# Side-chain replacements in a nanobody modelled against an EVE domain protein

The starting design was a 125-residue nanobody (VHH) that sat against a mostly helical surface of an EVE domain-containing protein from Sulfolobaceae, using all three CDR loops and part of its framework.

Target sequence: MVEKEELIERMLSRGFRKLTGPPEDWLKALVDMEWGFRDKDRLRKEWENIDEGDVFIFHSMKTEHLGDYDTPTGIIGVGIISSKFVGEDKDTGFEPPNLRPLRIKFGEMWWFGDVNKINAKETFHEKVRKGKLYLKREIDFLLLNCVTFSEMKAKGFTISTQGAIQNVRQDKWKPLVELISPRLRFRLTNSS

Starting nanobody sequence: EVQLVESGGGLVQPGGSLRLSCAASGFTFSRSLMYWVRQAPGKGLEWVSEISTSGSYTKYPQSVRGRFTISRDNAKNTLYLQMNSLRPEDTAVYYCAKGEITVDGDVAIEITLVRGQGTLVTVSS

Computed backbone of the complex, before any changes:
């Protein structure tokens, strides 16, 4: 597949960075094809260094907003940047609106889970009901086939789990792409 | 067989311009990401630019950003590098390159660069 091969080649030739956030933020990112950062000095500098075509891997972390629902942690997808802007951070119902005004837009995303089975419209509607169990199905699909840190350790490497955005060191590119490449299954583009 | 033939190098004064060309054959050019790399005297290879298959994505290191422009003509199987505001530190042999990904089934395991013979650019007064 030409587009899949191009993504893999970019990851191996120029590397990629890691975005970290909880599952509910990744569900929002799936719907909006966007991500955001708080306007703090370090994050603004990182955001300013993002260019069109840059590649990010998606790291899902545990969340306190879903109660006792135990979610897997690890890499769940890959995105390619189409633009960045300062703008409105749409309300998820879990945090105050416009908390992360430094925005990036993805032109393309590759998810490891079957995101075609997620009804994003109902997901936003259901947050009003406080339906954590109702979101469980959608989050299960989103996080399916996650590349876990146990898998990375079994292959003899680790990556940082901290920070909203981080560079991935060059010695990690090849082993991460070995785990990621067979999981590049569900492609979304922002063309209508 | 993959062939990459660079041309357009030469002697130029600081502040000058050159346009490098690379004629490609032996592979599907329009489906390959393309690169320029360079090697200054006594130094290792340095990445200079990358261009996507359609030409819609280009990337440069800070050392050449704003001065160099990569482009491609998929109908002519040709890659270009427009070099403006040249400096003595741009003196190098410039190589056109393509990536080759080694796979094992559906797992990508390695990338290598296949490059041409290069063209010498000398920036000197």

Residues are numbered sequentially along each chain, not by an antibody scheme. In CDR1, Leu33 rested on target Glu6 and Glu9, and Tyr35 hydrogen-bonded to target Glu9 and Ser13. Framework Trp47 lay against target Arg14. In CDR2, Glu50 and Thr53 hydrogen-bonded to target Ser13 and Glu6, respectively, while Tyr57 and Lys59 reached the target's Asp51 to Asp54 segment, where the lysine formed salt bridges. CDR3 met the target's N-terminal helix through Ile101 and Ile111, and a helix near its C-terminus through binder residues 106 to 109.

All structures and binding effects described here, however reasonable they appear, were computed and not measured. Each variant was compared with the parent sequence, meaning the best design up to that point.

## Tyr57Asp

Predicted affinity fell sharply with Tyr57Asp in CDR2. The tyrosine had lain against target Arg10, Glu52 and Gly53, and the variant could not be placed reliably on the target. Aspartate probably gave up that broad contact while bringing negative charge toward an acidic loop.

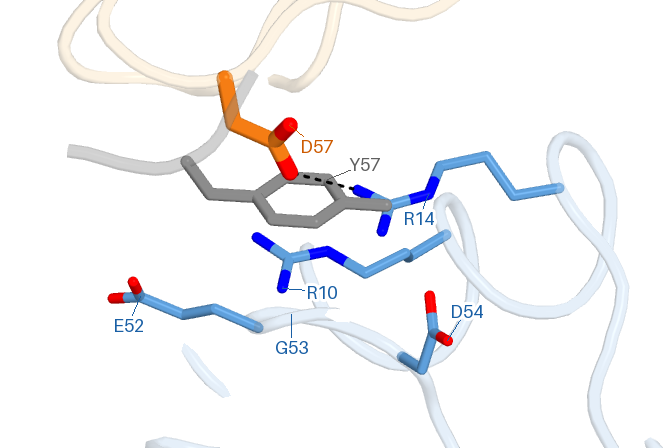
Tyr57Asp is shown near target Arg10, Glu52, Gly53 and Asp54, with the old side chain gray, the new one orange and target residues blue. These views use one predicted model apiece and draw its polar contacts as dashes; the text goes by what most predictions agree on, which may be fewer bonds.

## Gly99Ala

Gly99Ala, at the base of CDR3, was predicted to weaken binding greatly. The glycine had only grazed target Glu9, yet one added methyl group left the complex without a dependable model. There may have been no room for a side chain, or the loop may have needed a backbone shape that favors glycine.

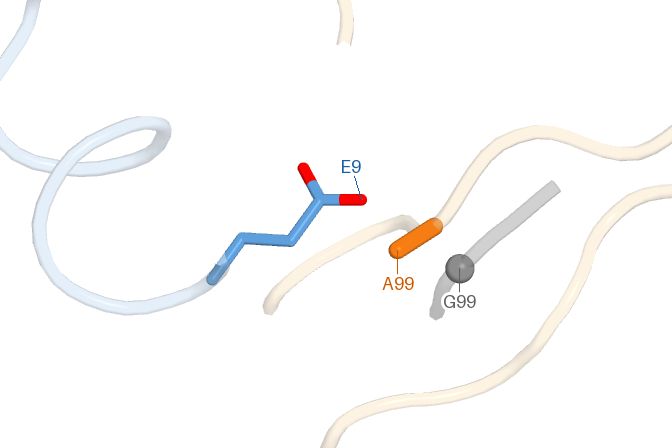
Gly99Ala is shown beside target Glu9.

## Gly99Arg

The Gly99Arg variant was expected to be a far weaker binder. Arginine could in principle have paired with nearby target Glu9, but no convincing binding arrangement emerged. Together with the alanine result, this suggested that space or backbone geometry mattered more here than complementary charge.

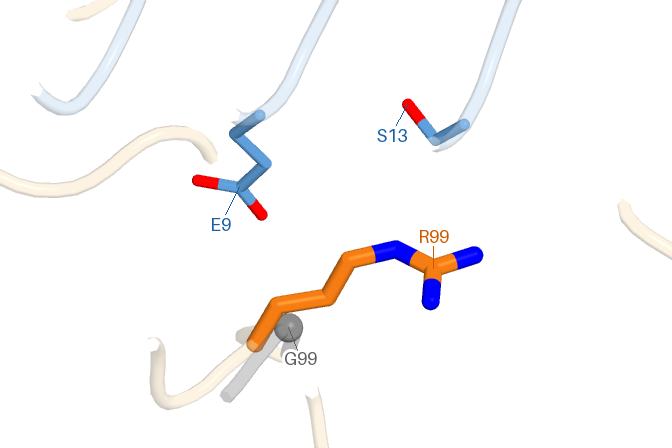
Gly99Arg is shown with target Glu9 and Ser13.

## Ile101Tyr

Ile101Tyr in CDR3 was predicted to diminish binding severely. Isoleucine had packed against Ile8 and Glu9 on the target's N-terminal helix, whereas the variant's position on the target was uncertain. A long, rigid ring may have fitted poorly where a compact aliphatic group had sat.

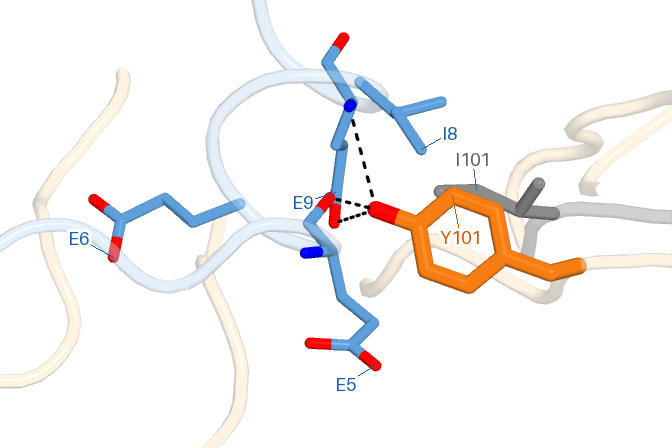
Ile101Tyr is shown among target Glu5, Glu6, Ile8 and Glu9.

## Glu50Arg

With Glu50Arg in CDR2, predicted affinity fell steeply. The glutamate had hydrogen-bonded to target Ser13, and the variant gave no trustworthy complex. Because target Arg10 and Arg14 flank that serine, the charge reversal plausibly placed a bulky cation beside an already positive patch.

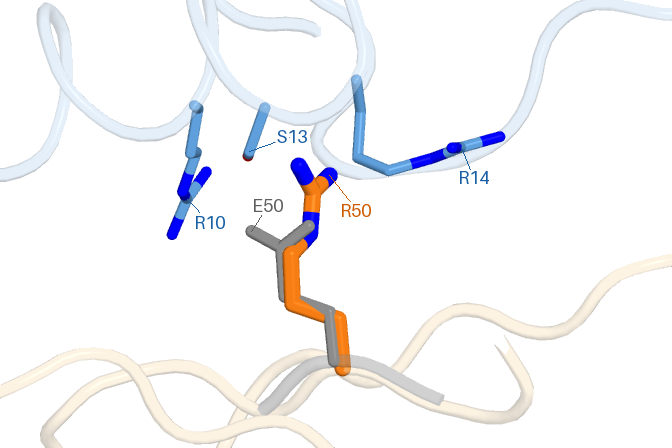
Glu50Arg is overlaid on the parent's pose near target Arg10, Ser13 and Arg14.

## Arg31Met + Ile101His

The pair Arg31Met + Ile101His was predicted to weaken binding greatly. Arg31 in CDR1 had made no consistent target contact, while Ile101 had covered target Ile8 and Glu9. Neither new side chain could be located with confidence. The result resembled that of the other ring tried at position 101, although the two replacements were not separated. The starting design remained the parent sequence.

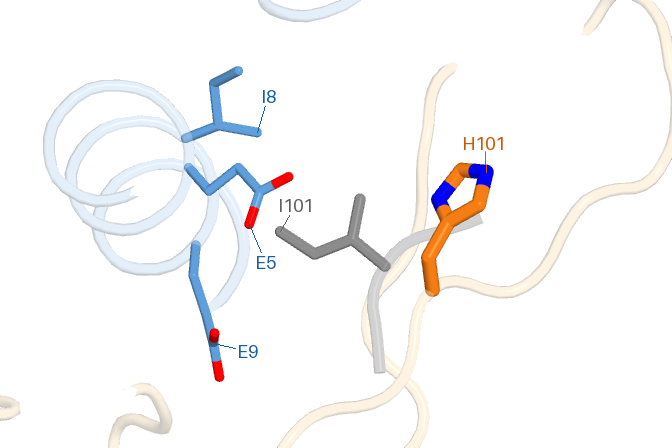
Ile101His is superimposed on the parent's pose beside target Glu5, Ile8 and Glu9.

## Glu110Gly

Predicted affinity rose with Glu110Gly in CDR3. Both glutamate and glycine only brushed target Leu12 and Lys174, so the contacts did not explain the gain. Glycine may have eased the loop's conformation, or removed a charge that was awkward beside the target's leucine. The replacement was carried forward into the parent sequence.

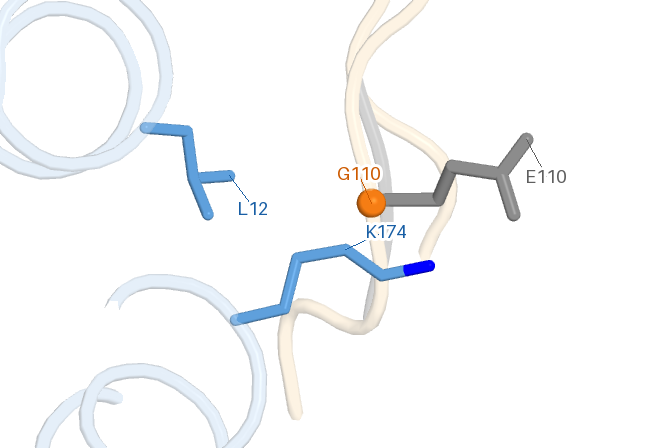
Glu110Gly is shown with target Leu12 and Lys174.

## Tyr57Lys

Tyr57Lys was expected to yield a much weaker binder than the new parent sequence. Lysine lay against target Asp51 and Glu52, giving up the tyrosine's contacts with target Arg10 and Gly53. Binder Lys59 also lost its salt bridge to target Asp51, and binder Tyr35 its packing against target Ser13.

Elsewhere, binder Arg31 gained a salt bridge to target Glu3, and binder Leu33 and Ala108 met target Arg10 and Ile8, respectively, but these additions did not compensate. Since both a negative and a positive replacement fared badly, the tyrosine's flat packing surface was probably what counted.

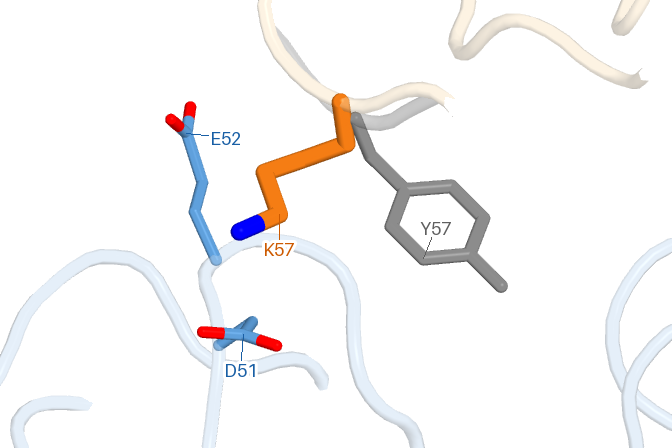
Tyr57Lys is shown near target Asp51 and Glu52, with the parent laid onto the variant's pose.

## Thr53Gly + Ile109Gln

Together, Thr53Gly + Ile109Gln were predicted to boost binding. In CDR2, the threonine had hydrogen-bonded to and packed against target Glu6, which the glycine scarcely reached. In CDR3, Ile109 of the parent sequence had rested on target Glu178, whereas Gln109 made a backbone hydrogen bond to target Lys174, as isoleucine had in the starting design.

A polar glutamine may have suited this charged stretch of helix better, but neither replacement was tested alone, so the gain belonged to the pair. Both entered the parent sequence.

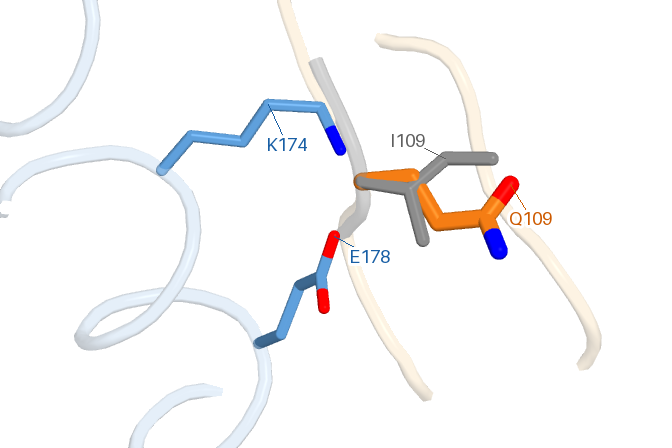
Ile109Gln is shown beside target Lys174 and Glu178.

## Ala108His

A large fall in predicted affinity followed Ala108His in CDR3. Alanine had formed a backbone hydrogen bond to target Ser181, close to where the two target helices meet, and the histidine variant found no well-defined placement. Its ring was probably too bulky to let the loop approach as closely.

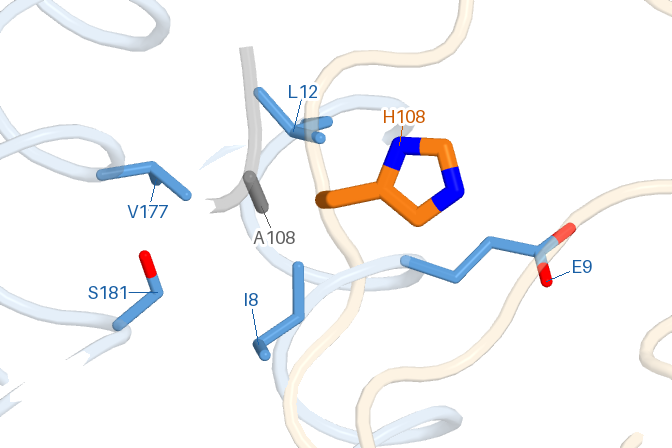
Ala108His is overlaid on the parent's pose among target Ile8, Leu12, Val177 and Ser181.

## Ile111Arg

Ile111Arg in CDR3 was predicted to diminish binding drastically. Isoleucine had packed against target Glu9 and Leu12, and no reliable complex was obtained with arginine. Although the target's glutamate offered a possible charge partner, nonpolar contact with the leucine appeared to be the more important requirement.

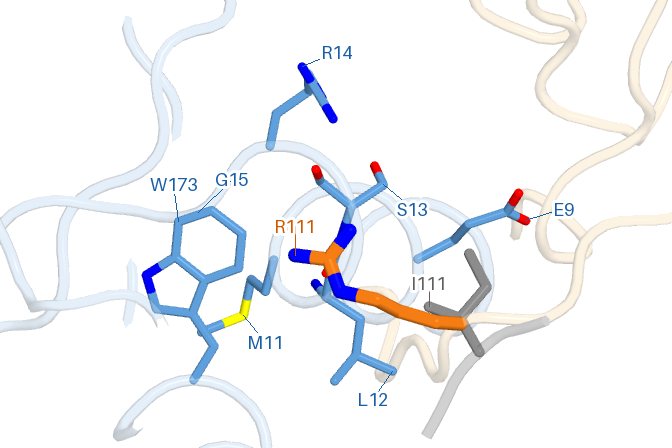
Ile111Arg is laid onto the parent's pose near target Glu9, Leu12, Ser13 and Trp173.

## Ala108Gln

The Ala108Gln variant was expected to bind far more weakly. Its placement was too uncertain to tell whether the backbone hydrogen bond to target Ser181 survived. Like histidine, glutamine is larger and more polar than alanine, and it may have been poorly accommodated near target Ile8, Leu12 and Val177.

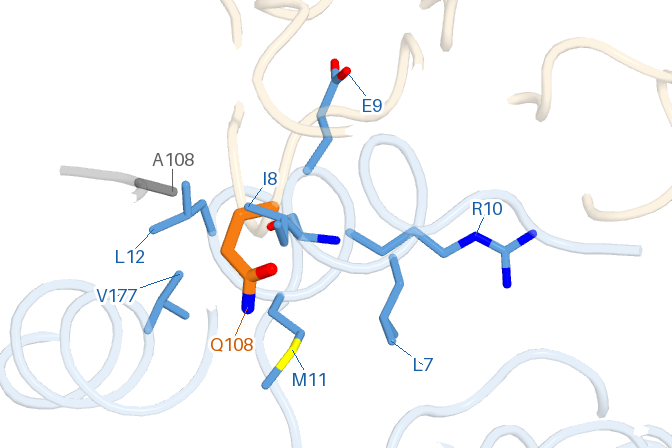
Ala108Gln is superimposed on the parent's pose with target Ile8, Leu12 and Val177.

## Tyr57Asp in the updated parent sequence

When Tyr57Asp was made in the parent sequence carrying Thr53Gly, Ile109Gln and Glu110Gly, predicted affinity again fell sharply. Here the tyrosine had contacted target Arg10 and Gly53, and aspartate once more left the binding mode unresolved. The changes elsewhere had apparently not relieved the dependence on this ring.

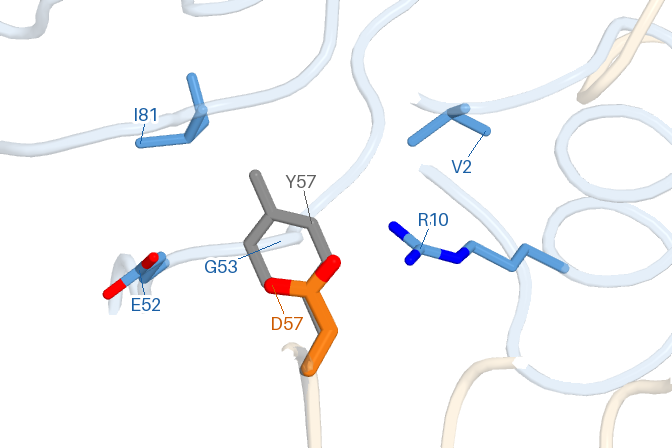
Tyr57Asp is overlaid on the parent's pose near target Arg10, Glu52 and Gly53.

## Glu100Arg + Asp104Ser

Glu100Arg + Asp104Ser, both in CDR3, were predicted to weaken binding. Neither position held a persistent target contact before or after. Binder Tyr35 and Ile101 even gained packing against target Glu9 and Ile8, respectively, so the contacts did not account for the decline. An effect on the loop's shape or charge balance was possible, but could not be assigned to either replacement.

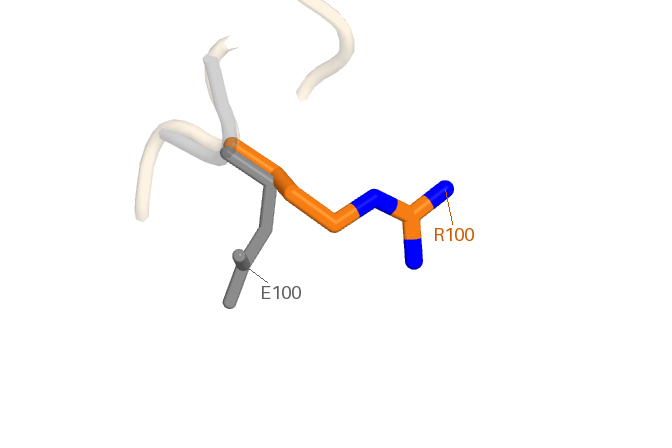
Glu100Arg is shown with no target residue close enough to be drawn.

## Asp106Gly

Predicted affinity fell with Asp106Gly in CDR3. The aspartate had leaned on target Pro182, whereas glycine made no lasting contact, and neighboring binder Val107 lost its hold on the same proline. Removing the side chain probably cost some packing and loosened this part of the loop.

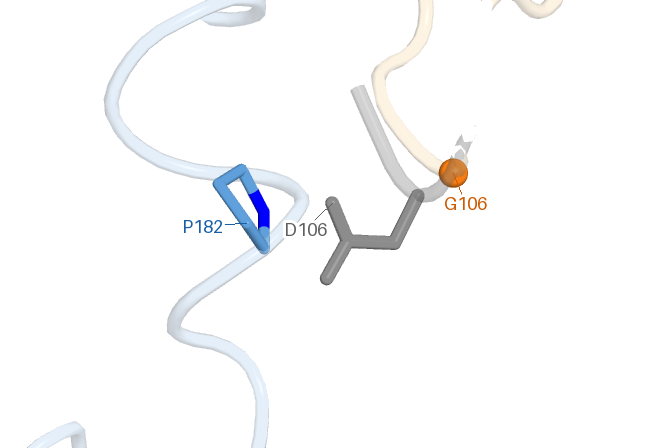
Asp106Gly is shown beside target Pro182.

## Val103Trp

Val103Trp in CDR3 was predicted to strengthen binding. Valine had not engaged the target consistently, but tryptophan reached Glu5 and Ile8 on the target's N-terminal helix, and binder Ile101 regained its contact with that isoleucine. The large indole presumably spanned a gap that valine could not, extending the nonpolar contact along the helix. This variant became the parent sequence.

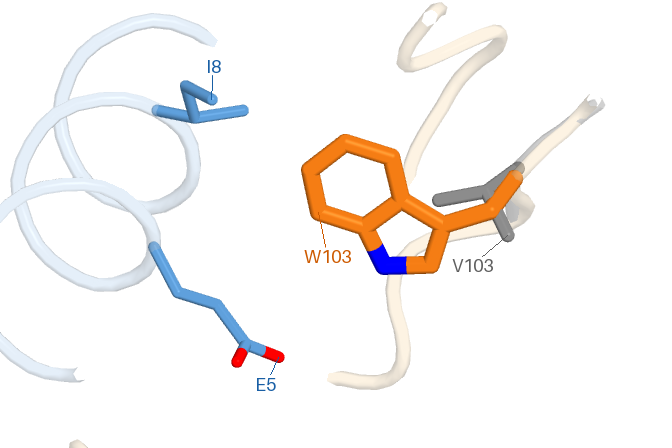
Val103Trp is shown with target Glu5 and Ile8.

## Ala108Met

With Ala108Met, the nanobody was expected to be a weaker binder. Methionine kept the backbone hydrogen bond to target Ser181 and added packing against target Leu12, Val177 and Glu178, while binder Ile101 picked up target Glu5. However, binder Tyr35 lost its hydrogen bond to target Ser13.

A flexible, nonpolar chain seemed easier to accommodate than histidine or glutamine, but its bulk may still have shifted the rest of the interface. Alanine was retained.

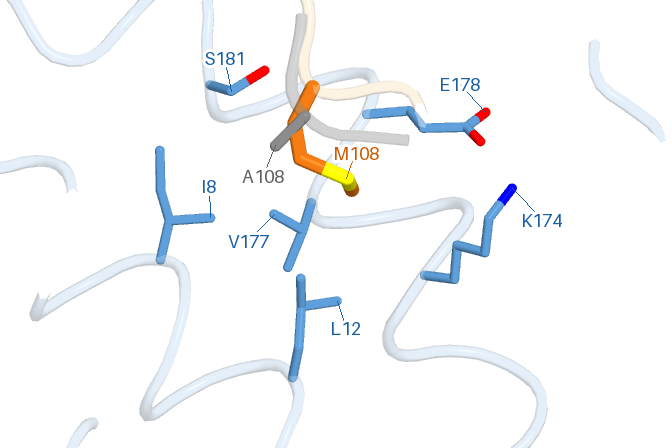
Ala108Met is shown among target Leu12, Val177, Glu178 and Ser181.

## Gly110Lys

Gly110Lys was predicted to diminish binding greatly. Glycine had made only glancing contact with target Leu12 and Lys174, and the lysine variant could not be positioned with any certainty. Repulsion from target Lys174 may have contributed. However, glycine had also outranked glutamate, so limited room or a need for backbone flexibility better fitted both results.

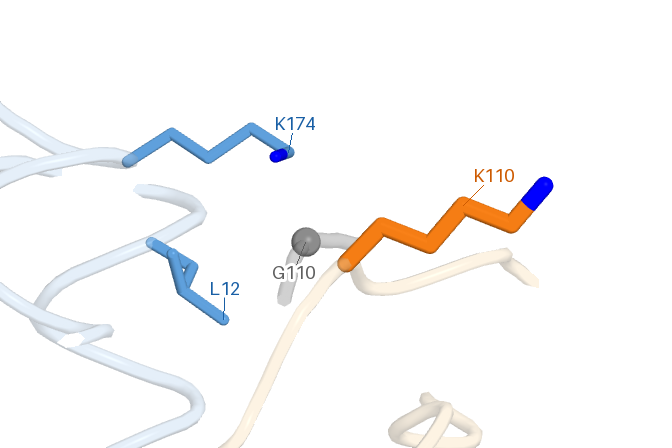
Gly110Lys is shown beside target Leu12 and Lys174.

## Thr53Gly + Val103Trp + Ile109Gln + Glu110Gly

The best design of the series carried Thr53Gly + Val103Trp + Ile109Gln + Glu110Gly. It was expected to be a far stronger binder than the starting design, and its interface was modelled with confidence.

Final nanobody sequence: EVQLVESGGGLVQPGGSLRLSCAASGFTFSRSLMYWVRQAPGKGLEWVSEISGSGSYTKYPQSVRGRFTISRDNAKNTLYLQMNSLRPEDTAVYYCAKGEITWDGDVAQGITLVRGQGTLVTVSS

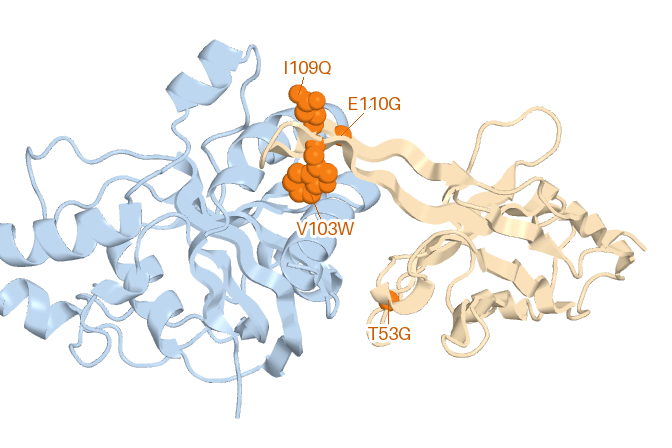
The whole final complex is shown with the target pale blue, the binder pale orange and the side chains that differ from the start as orange spheres.

## What the predictions favored

Along the target's N-terminal helix, the predictions favored nonpolar packing with a few polar anchors. Binder Leu33, Ile101, Trp103 and Ile111 covered the face running from target Glu5 to Leu12. Isoleucine was preferred at binder positions 101 and 111, and a large aromatic at 103. Binder Tyr35 hydrogen-bonded to target Glu9 and Ser13, while binder Trp47 and Glu50 lay against target Arg14. Nearby, binder Tyr57 spanned target Arg10 and Gly53, and binder Lys59 formed a salt bridge with target Asp54. Binder positions 33, 35, 47 and 59 were never varied, so their importance was inferred from contacts alone.

At the target's C-terminal helix, the preferred design set Asp106 and Val107 against target Pro182 and kept a small Ala108 for the backbone hydrogen bond to target Ser181. Glycine was favored at binder positions 99 and 110, though not at 106, and binder Gly53 and Gln109 were supported only as a pair.

The predictions argued against charged replacements for binder Tyr57 or Ile111, a charge reversal at position 50, rings at 101, and added bulk at 99, 108 or 110. Positive charge did not help in any variant that introduced it, despite the many acidic residues at the site. The favored binder kept small residues where CDR3 appeared tightly constrained and placed a large one where it could reach uncovered helix surface.